# Mutating a nanobody against a lumazine-binding protein

The target was a lumazine-binding protein from Sphingobacterium hungaricum, or possibly one domain of it.

Target sequence: MKNLIKTIAFLSFLVFSMSSFAKTANPYKNASAPSIVDSYIQAVSMGNTKYSKYLFTEDFKFIQANKNSKQYNKKELTAFLKKQEGFIMNCETSYKIIEQNKDFSVAKVTMVFPSFTRTDYVTLSNSDKTWAITQVVTTFDNSRSFFQ

Starting nanobody, numbered sequentially along the chain: QVQLVESGGGLVQAGGSLRLSCAASGNLSDYYRMGWYRQTPGSQRELVATIQIYRGVGAGNTNYVDSVKGRFTISGDNAKNTVYLQMSSLKPEDTAVYYCNLRPLGRYDLFGDDYWGQGTQVTVSS

Predicted starting complex, target first:
Amino acid sequence: MKNLIKTIAFLSFLVFSMSSFAKTANPYKNASAPSIVDSYIQAVSMGNTKYSKYLFTEDFKFIQANKNSKQYNKKELTAFLKKQEGFIMNCETSYKIIEQNKDFSVAKVTMVFPSFTRTDYVTLSNSDKTWAITQVVTTFDNSRSFFQ
Amino acid sequence: QVQLVESGGGLVQAGGSLRLSCAASGNLSDYYRMGWYRQTPGSQRELVATIQIYRGVGAGNTNYVDSVKGRFTISGDNAKNTVYLQMSSLKPEDTAVYYCNLRPLGRYDLFGDDYWGQGTQVTVSS
């Protein structure tokens, strides 16, 4: 009787613990670096922001290169992206990987708007088989848009 | 600082029309999203319609909540930094306070906070 009661209580604890553990899964676990870059583009230009907090490391920095090195952290970028949910920007977006090894990747993301071009240099690192963005450096120019 | 001045609200019978205006002034972004949200007591603000504005260049994408598509039209006058919401075929469920909103998205204010007008009442009687 005592051992059966202890076994039932232990199994109930395990079931509850397993349920709590399942609710914290990172949807980008085991995703490739290019897949993370695609998801970043979906978040910043296409309004697909639901899982954006999982794209970035905790020490993430967003830097505007030509604005006195003004920096924003993960919390600030994630809050901005949440406000962009469902909104598609008037830009044409493309990217290429400019550096890649097993631990590190850099993507150049180009966003062409009607009157300017934004370029994001997205730096990613791989920790414990999880690629995440560590830094974005954003620059702007006044290039004429192709979508006149 | 940016200021938003709404106008055009009021009382109208079901099936009628109203035109809301929102004029933006102050230190405006070179790219921003502008439009209306609406709110009834006890509810969160609901998006109604927005338009993306390239200051001095033109207007871009519009966005509408499904319940107003085909009845409401948002437009902009870039020279006056003003947006208009033409509301037609009004229904009692359109009754709300309509708030003008501006979200800066430009090169110098990408992470800036939204600006809100003080709201204008729209009342649609059955």

All structures and outcomes were computed predictions, and none was confirmed by experiment.

## Step 1: T50L

T50L, in CDR2, scored below the starting sequence and was dropped. Leucine lay against target Phe87, as threonine had. Other contacts were gained, but binder Leu47 lost Phe87, and binder Leu105 and Leu110 left target Phe80, suggesting that the extra bulk disturbed the surrounding packing.

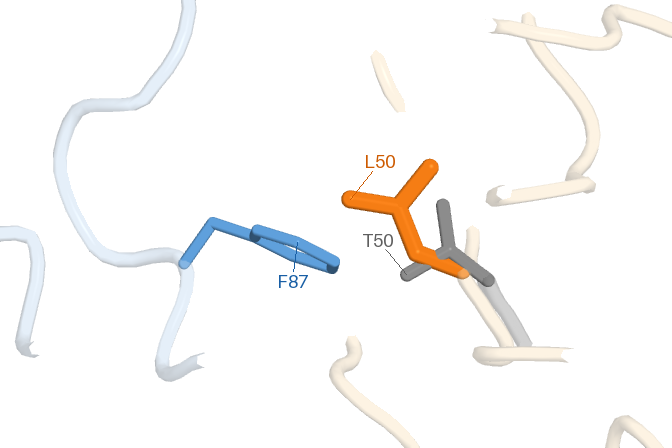
T50L beside target Phe87, with the old side chain gray, the new one orange and the target blue. Here and below, any dashes link polar atoms that lie close in one sampled model; only those that persist from model to model count as bonds in the text.

## Step 2: F111M

F111M, in CDR3, raised predicted affinity, and this variant became the parent sequence. Methionine kept the ring's contacts with target Phe62, Tyr72, Leu77 and Phe80, while binder Leu110 also reached Phe62. A flexible side chain may have fitted this hydrophobic patch more easily.

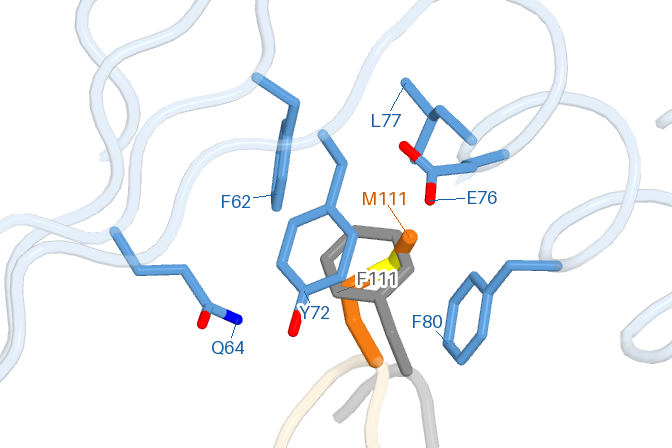
F111M among target Phe62, Tyr72, Leu77 and Phe80.

## Step 3: Q52E

Q52E, in CDR2, was predicted to be harmless but brought no gain and was not kept. Glutamate could not donate glutamine's hydrogen bond to the backbone of target Ile88, and only grazed that loop. The bond appeared dispensable.

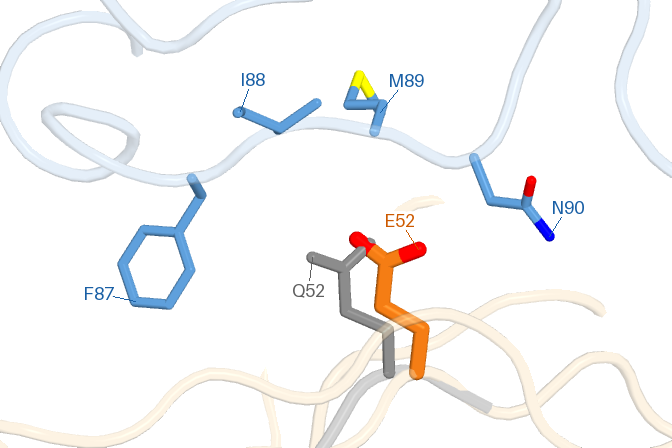
Q52E near target Phe87, Ile88, Met89 and Asn90.

## Step 4: Q52E, Y54W and G112D

Q52E, Y54W and G112D together came out ahead in the prediction and were carried forward. In CDR2, Trp54 gave up tyrosine's hydrogen bond to the backbone of target Asn90, kept target Phe113 and Pro114, and added Phe116. In CDR3, Asp112 formed a salt bridge with target Lys67, where glycine had made no lasting contact. Since Q52E alone had been neutral, the larger ring or the charge pair probably helped, but neither was isolated.

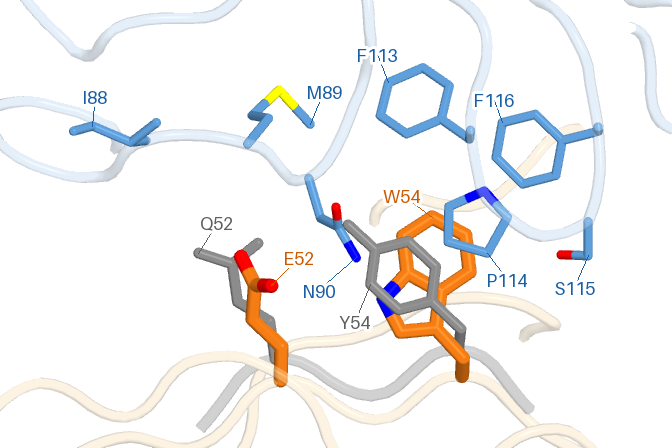
Y54W and Q52E with target Ile88, Asn90, Phe113, Pro114 and Phe116.

## Step 5: R103L, R107Y and M111F

The CDR3 mutations R103L, R107Y and M111F scored far below the parent sequence and were discarded. Binder Leu103 lacked arginine's hydrogen bonds to target Lys83 and Gln84. Binder Tyr107 kept target Phe140 but lost Phe116, and M111F reversed an earlier gain. The damage could not be assigned to any single mutation.

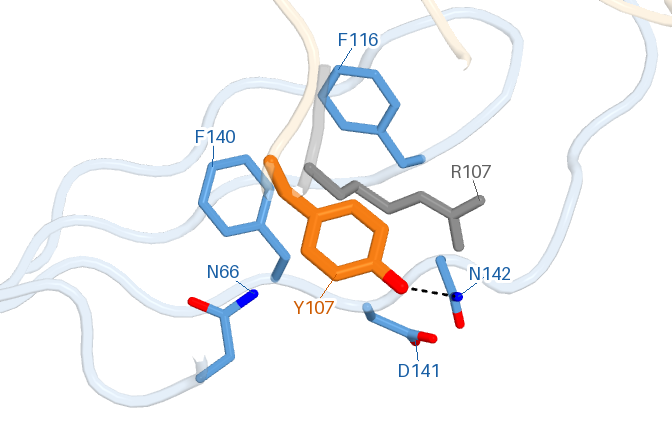
R107Y near target Asn66, Phe116, Phe140 and Asn142.

## Step 6: L105A, L110Y and D114Q

L105A, L110Y and D114Q, all in CDR3, gave a much poorer predicted binder, and the parent sequence stayed. Both leucines had rested on target Phe80, while binder Asp114 had only brushed target Lys83. The variant could not be placed reliably, so disrupted packing around Phe80 was only a possible cause.

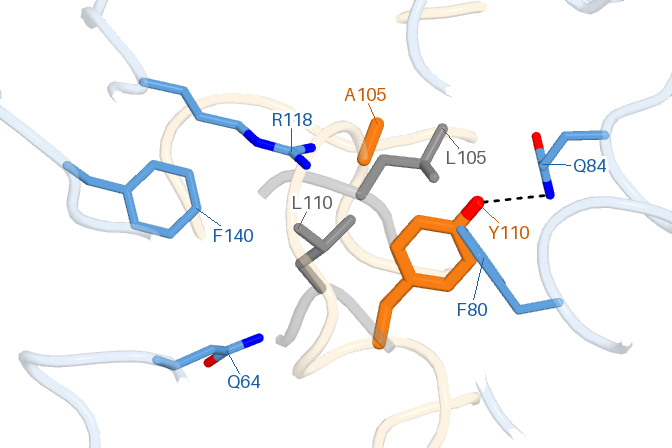
L110Y and L105A with target Gln64, Phe80, Gln84 and Phe140.

## Step 7: Y31F, E52Y and R107V

With Y31F, E52Y and R107V, one in each CDR, predicted affinity fell sharply, and none was kept. In the parent sequence, binder Tyr31 had touched target Met89, Phe113 and Phe116, and binder Arg107 had lain against target Phe116 and Phe140. Binder Glu52 had made little contact. No dependable binding mode emerged to show which change mattered.

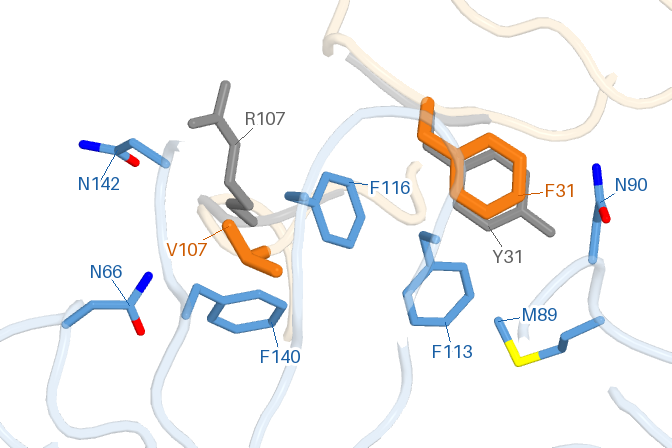
R107V and Y31F, laid onto the earlier design's pose, near target Met89, Phe113, Phe116 and Phe140.

## Step 8: L105F

L105F, in CDR3, was predicted to be harmful and was set aside. The ring kept leucine's contact with target Phe80 and added Gln84 and Met89, but binder Arg103 lost its hydrogen bond to Gln84. The wider contact may have come at the cost of crowding.

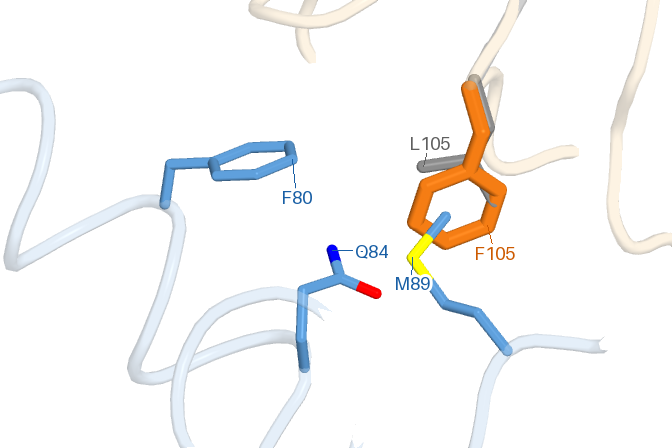
L105F beside target Phe80, Gln84 and Met89.

## Step 9: R33K

R33K, in CDR1, scored about level with the parent sequence and was not adopted. Lysine preserved the positive charge, the hydrogen bond to target Gln84 and the packing against target Phe87, consistent with a conservative exchange.

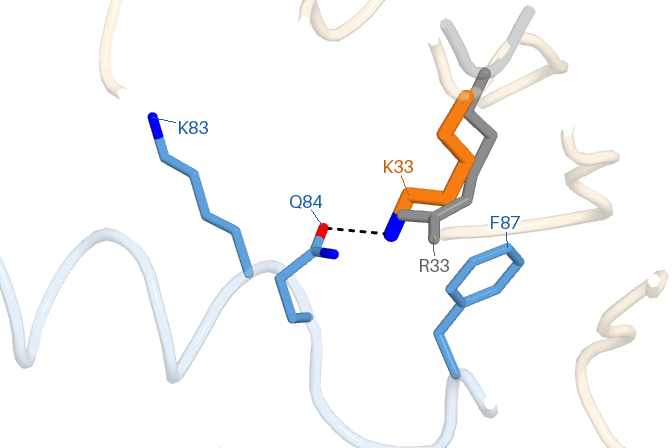
R33K with target Lys83, Gln84 and Phe87.

## Step 10: L110I

L110I, in CDR3, came out far behind in the prediction and was dropped. Leucine had contacted target Phe80 and made a backbone hydrogen bond to target Gln64, whereas isoleucine hardly reached either. Binder Arg103 also lost its hydrogen bonds, and binder Leu105 left Phe80. Branching next to the backbone may have displaced the loop.

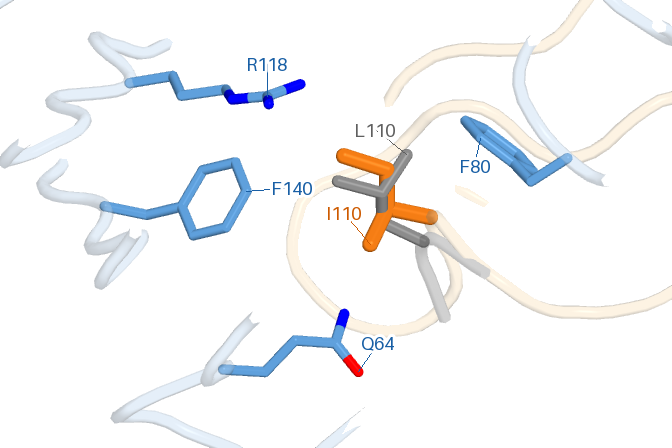
L110I near target Gln64, Phe80, Arg118 and Phe140.

## Step 11: R103L

R103L alone was predicted to be helpful and entered the parent sequence. This CDR3 position lost its hydrogen bonds to target Lys83 and Gln84, but still lay against Lys83 and now met target Phe80. Binder Arg33, Glu52 and Asn61 gained hydrogen bonds to the target backbone. A neutral, hydrophobic side chain plausibly suited a site between a lysine and an aromatic ring. The loss in step 5 therefore probably arose from the other mutations or their combination.

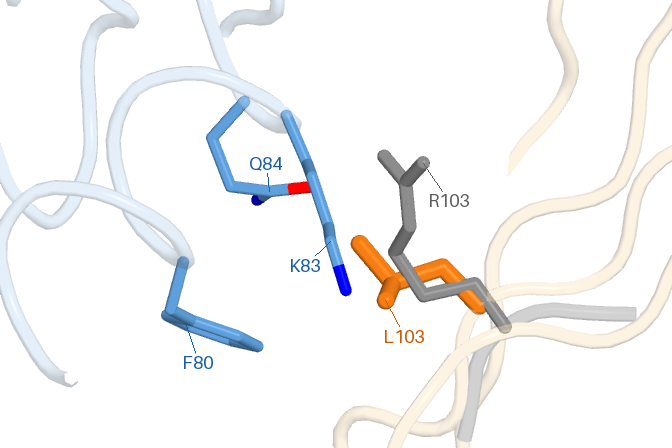
R103L beside target Phe80, Lys83 and Gln84.

## Step 12: L110I

L110I, repeated on the new parent sequence, lowered predicted affinity and was again discarded. This time isoleucine retained target Phe80 and the backbone hydrogen bond to target Gln64, but lost one to target Lys67. The milder disruption was consistent with the smaller penalty.

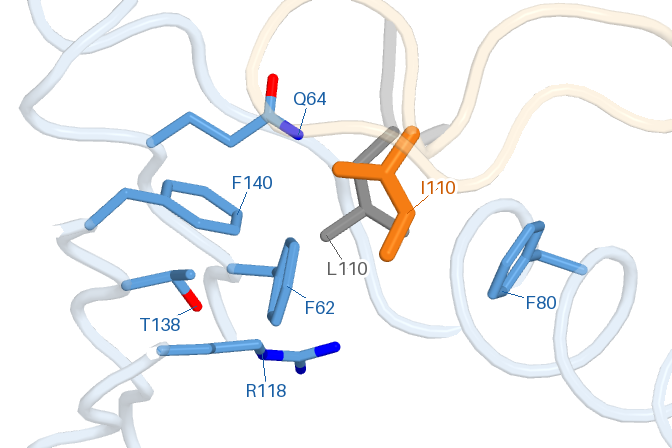
L110I among target Phe62, Gln64, Phe80 and Phe140.

## Step 13: D30V, R33S and G106I

D30V and R33S in CDR1, with G106I in CDR3, were predicted to be very harmful and were not kept. Binder Asp30 had touched target Phe116, binder Arg33 had engaged target Lys83 and Phe87, and binder Gly106 had skimmed target Phe116 and Phe140. Serine may have been too short or isoleucine too bulky, but the variant's placement was too uncertain to tell.

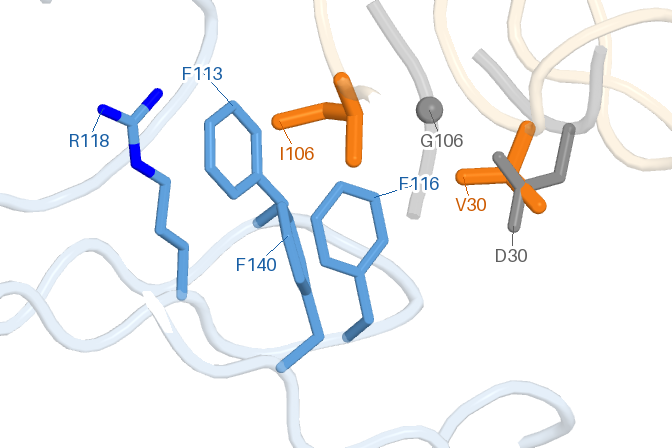
G106I and D30V near target Phe113, Phe116, Arg118 and Phe140.

## Step 14: P104F

P104F scored far below the parent sequence and was dropped. Proline had scarcely touched target Phe80, and the variant yielded no trustworthy complex, so contacts did not explain the loss. Proline may have held CDR3 in shape.

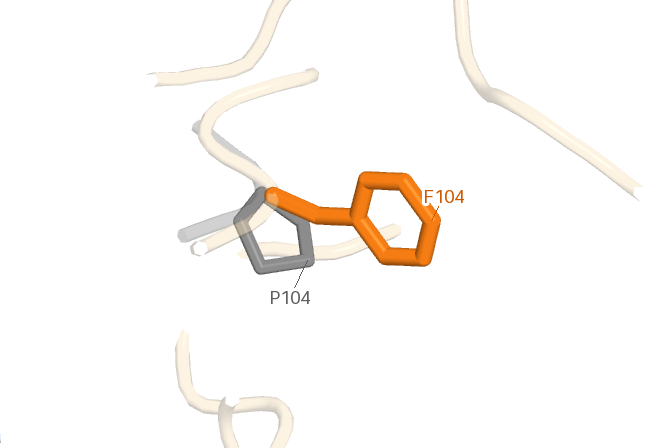
P104F, with no target residue close enough to be drawn.

## Step 15: Y108R

Y108R, in CDR3, left predicted affinity essentially unchanged and was not retained. Tyrosine had lightly touched target Asn66 and Lys67. Arginine made a backbone hydrogen bond to Lys67, which suggested that neither side chain contributed much.

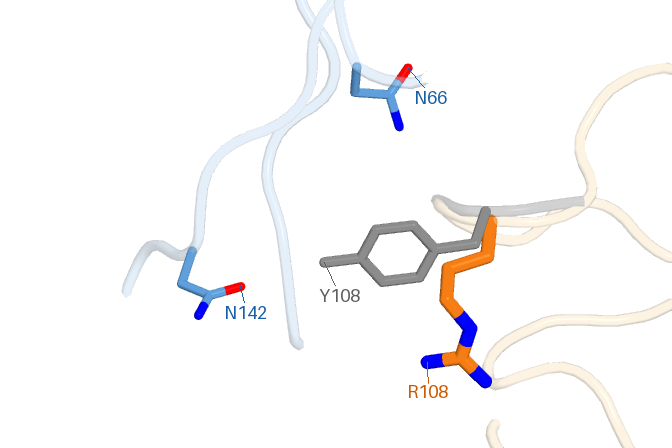
Y108R near target Asn66 and Asn142.

## Step 16: R33K

R33K, now alongside binder Leu103, gave a better predicted binder and was carried forward. Like arginine, lysine bonded to the backbone of target Lys83 and lay against target Phe87. Binder Tyr31 gained target Met89 and binder Leu105 gained target Gln84, although binder Leu110 lost its bond to target Lys67. The exchange had been neutral in step 9, so its benefit apparently depended on R103L.

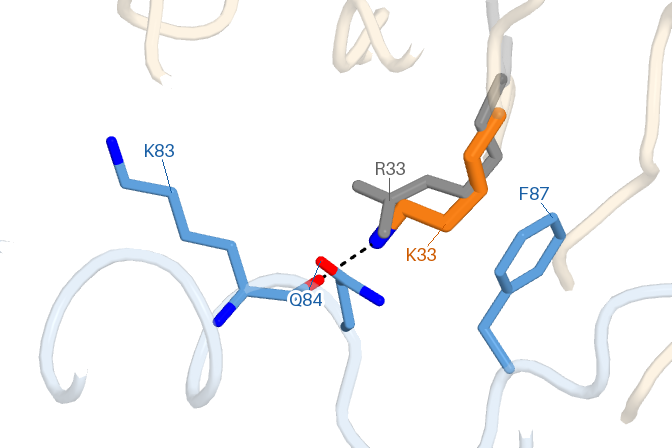
R33K beside target Lys83, Gln84 and Phe87.

## Step 17: Y31H, I51K and D109Q

Y31H, I51K and D109Q came out far behind in the prediction and were discarded. In CDR1, the smaller, more polar His31 kept target Phe113 but lost Met89 and Phe116. Binder Leu105 and Arg107 also lost packing. Binder positions 51 and 109 made little contact before or after, but could have altered loop shape, so histidine could not be blamed alone.

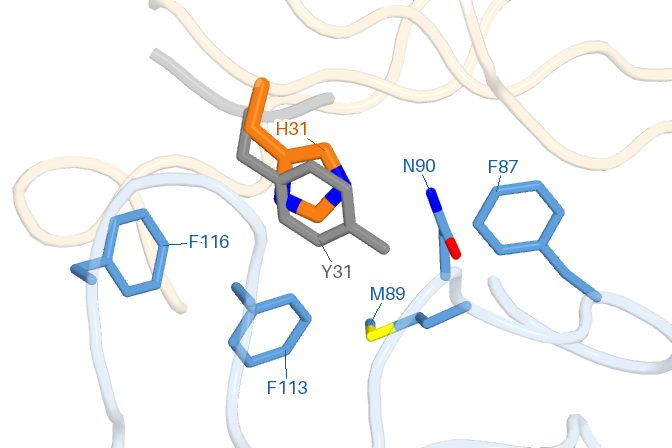
Y31H with target Met89, Phe113 and Phe116.

## Step 18: E52V, Y108Q and L110Y

Predicted affinity fell steeply with E52V, Y108Q and L110Y, and the parent sequence stood. Binder Glu52 had by then bonded to the backbone of target Asn90, binder Leu110 had sat among target Phe62, Phe80 and Phe140, and binder Tyr108 had been peripheral. The new contacts could not be modelled reliably. L110Y, shared with step 6, was a suspect but was never tested alone.

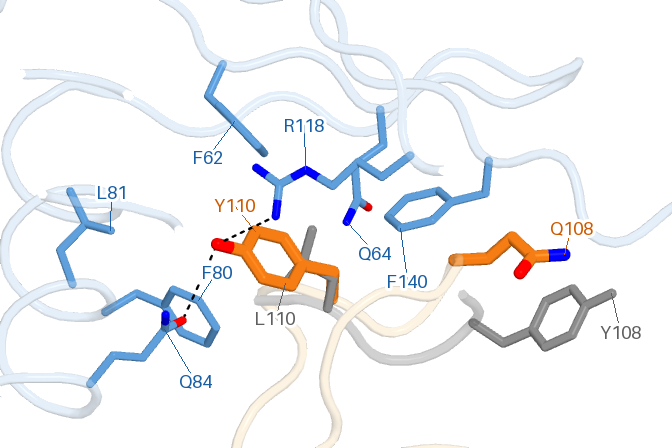
L110Y and Y108Q with target Phe62, Gln64, Phe80 and Phe140.

## The final design

The best design came from step 16 and carried R33K, Q52E, Y54W, R103L, F111M and G112D. It scored far above the starting nanobody, with a confidently predicted interface.

Final sequence: QVQLVESGGGLVQAGGSLRLSCAASGNLSDYYKMGWYRQTPGSQRELVATIEIWRGVGAGNTNYVDSVKGRFTISGDNAKNTVYLQMSSLKPEDTAVYYCNLLPLGRYDLMDDDYWGQGTQVTVSS

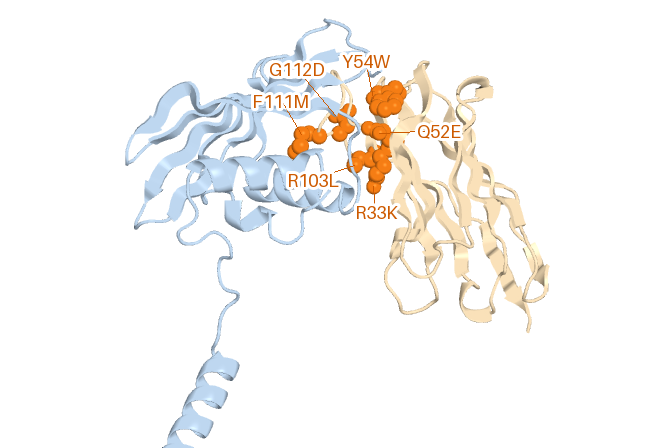
The final complex, with the target pale blue, the binder pale orange and the mutated side chains as orange spheres.

## What this target wants from a binder

The predictions favored aliphatic CDR3 side chains around target Phe80: leucine at binder positions 103, 105 and 110, and methionine at 111. Binder Tyr31, Trp54 and Arg107 covered a second patch comprising target Phe113, Pro114, Phe116 and Phe140. Lysine was preferred at binder position 33 once Leu103 was present, and it joined binder Glu52, Asn61 and Asn63 in hydrogen bonding to the target backbone. Acidic binder residues met the target's lysines, with Asp112 pairing with Lys67, and Asp113 and Asp114 with Lys83.

The predictions disfavored extra bulk at binder positions 50 and 105, isoleucine at 110, and phenylalanine in place of Pro104. Tyrosine at 110 also looked risky, though only in combinations. Around target Phe80, side-chain shape appeared to matter more than added contact.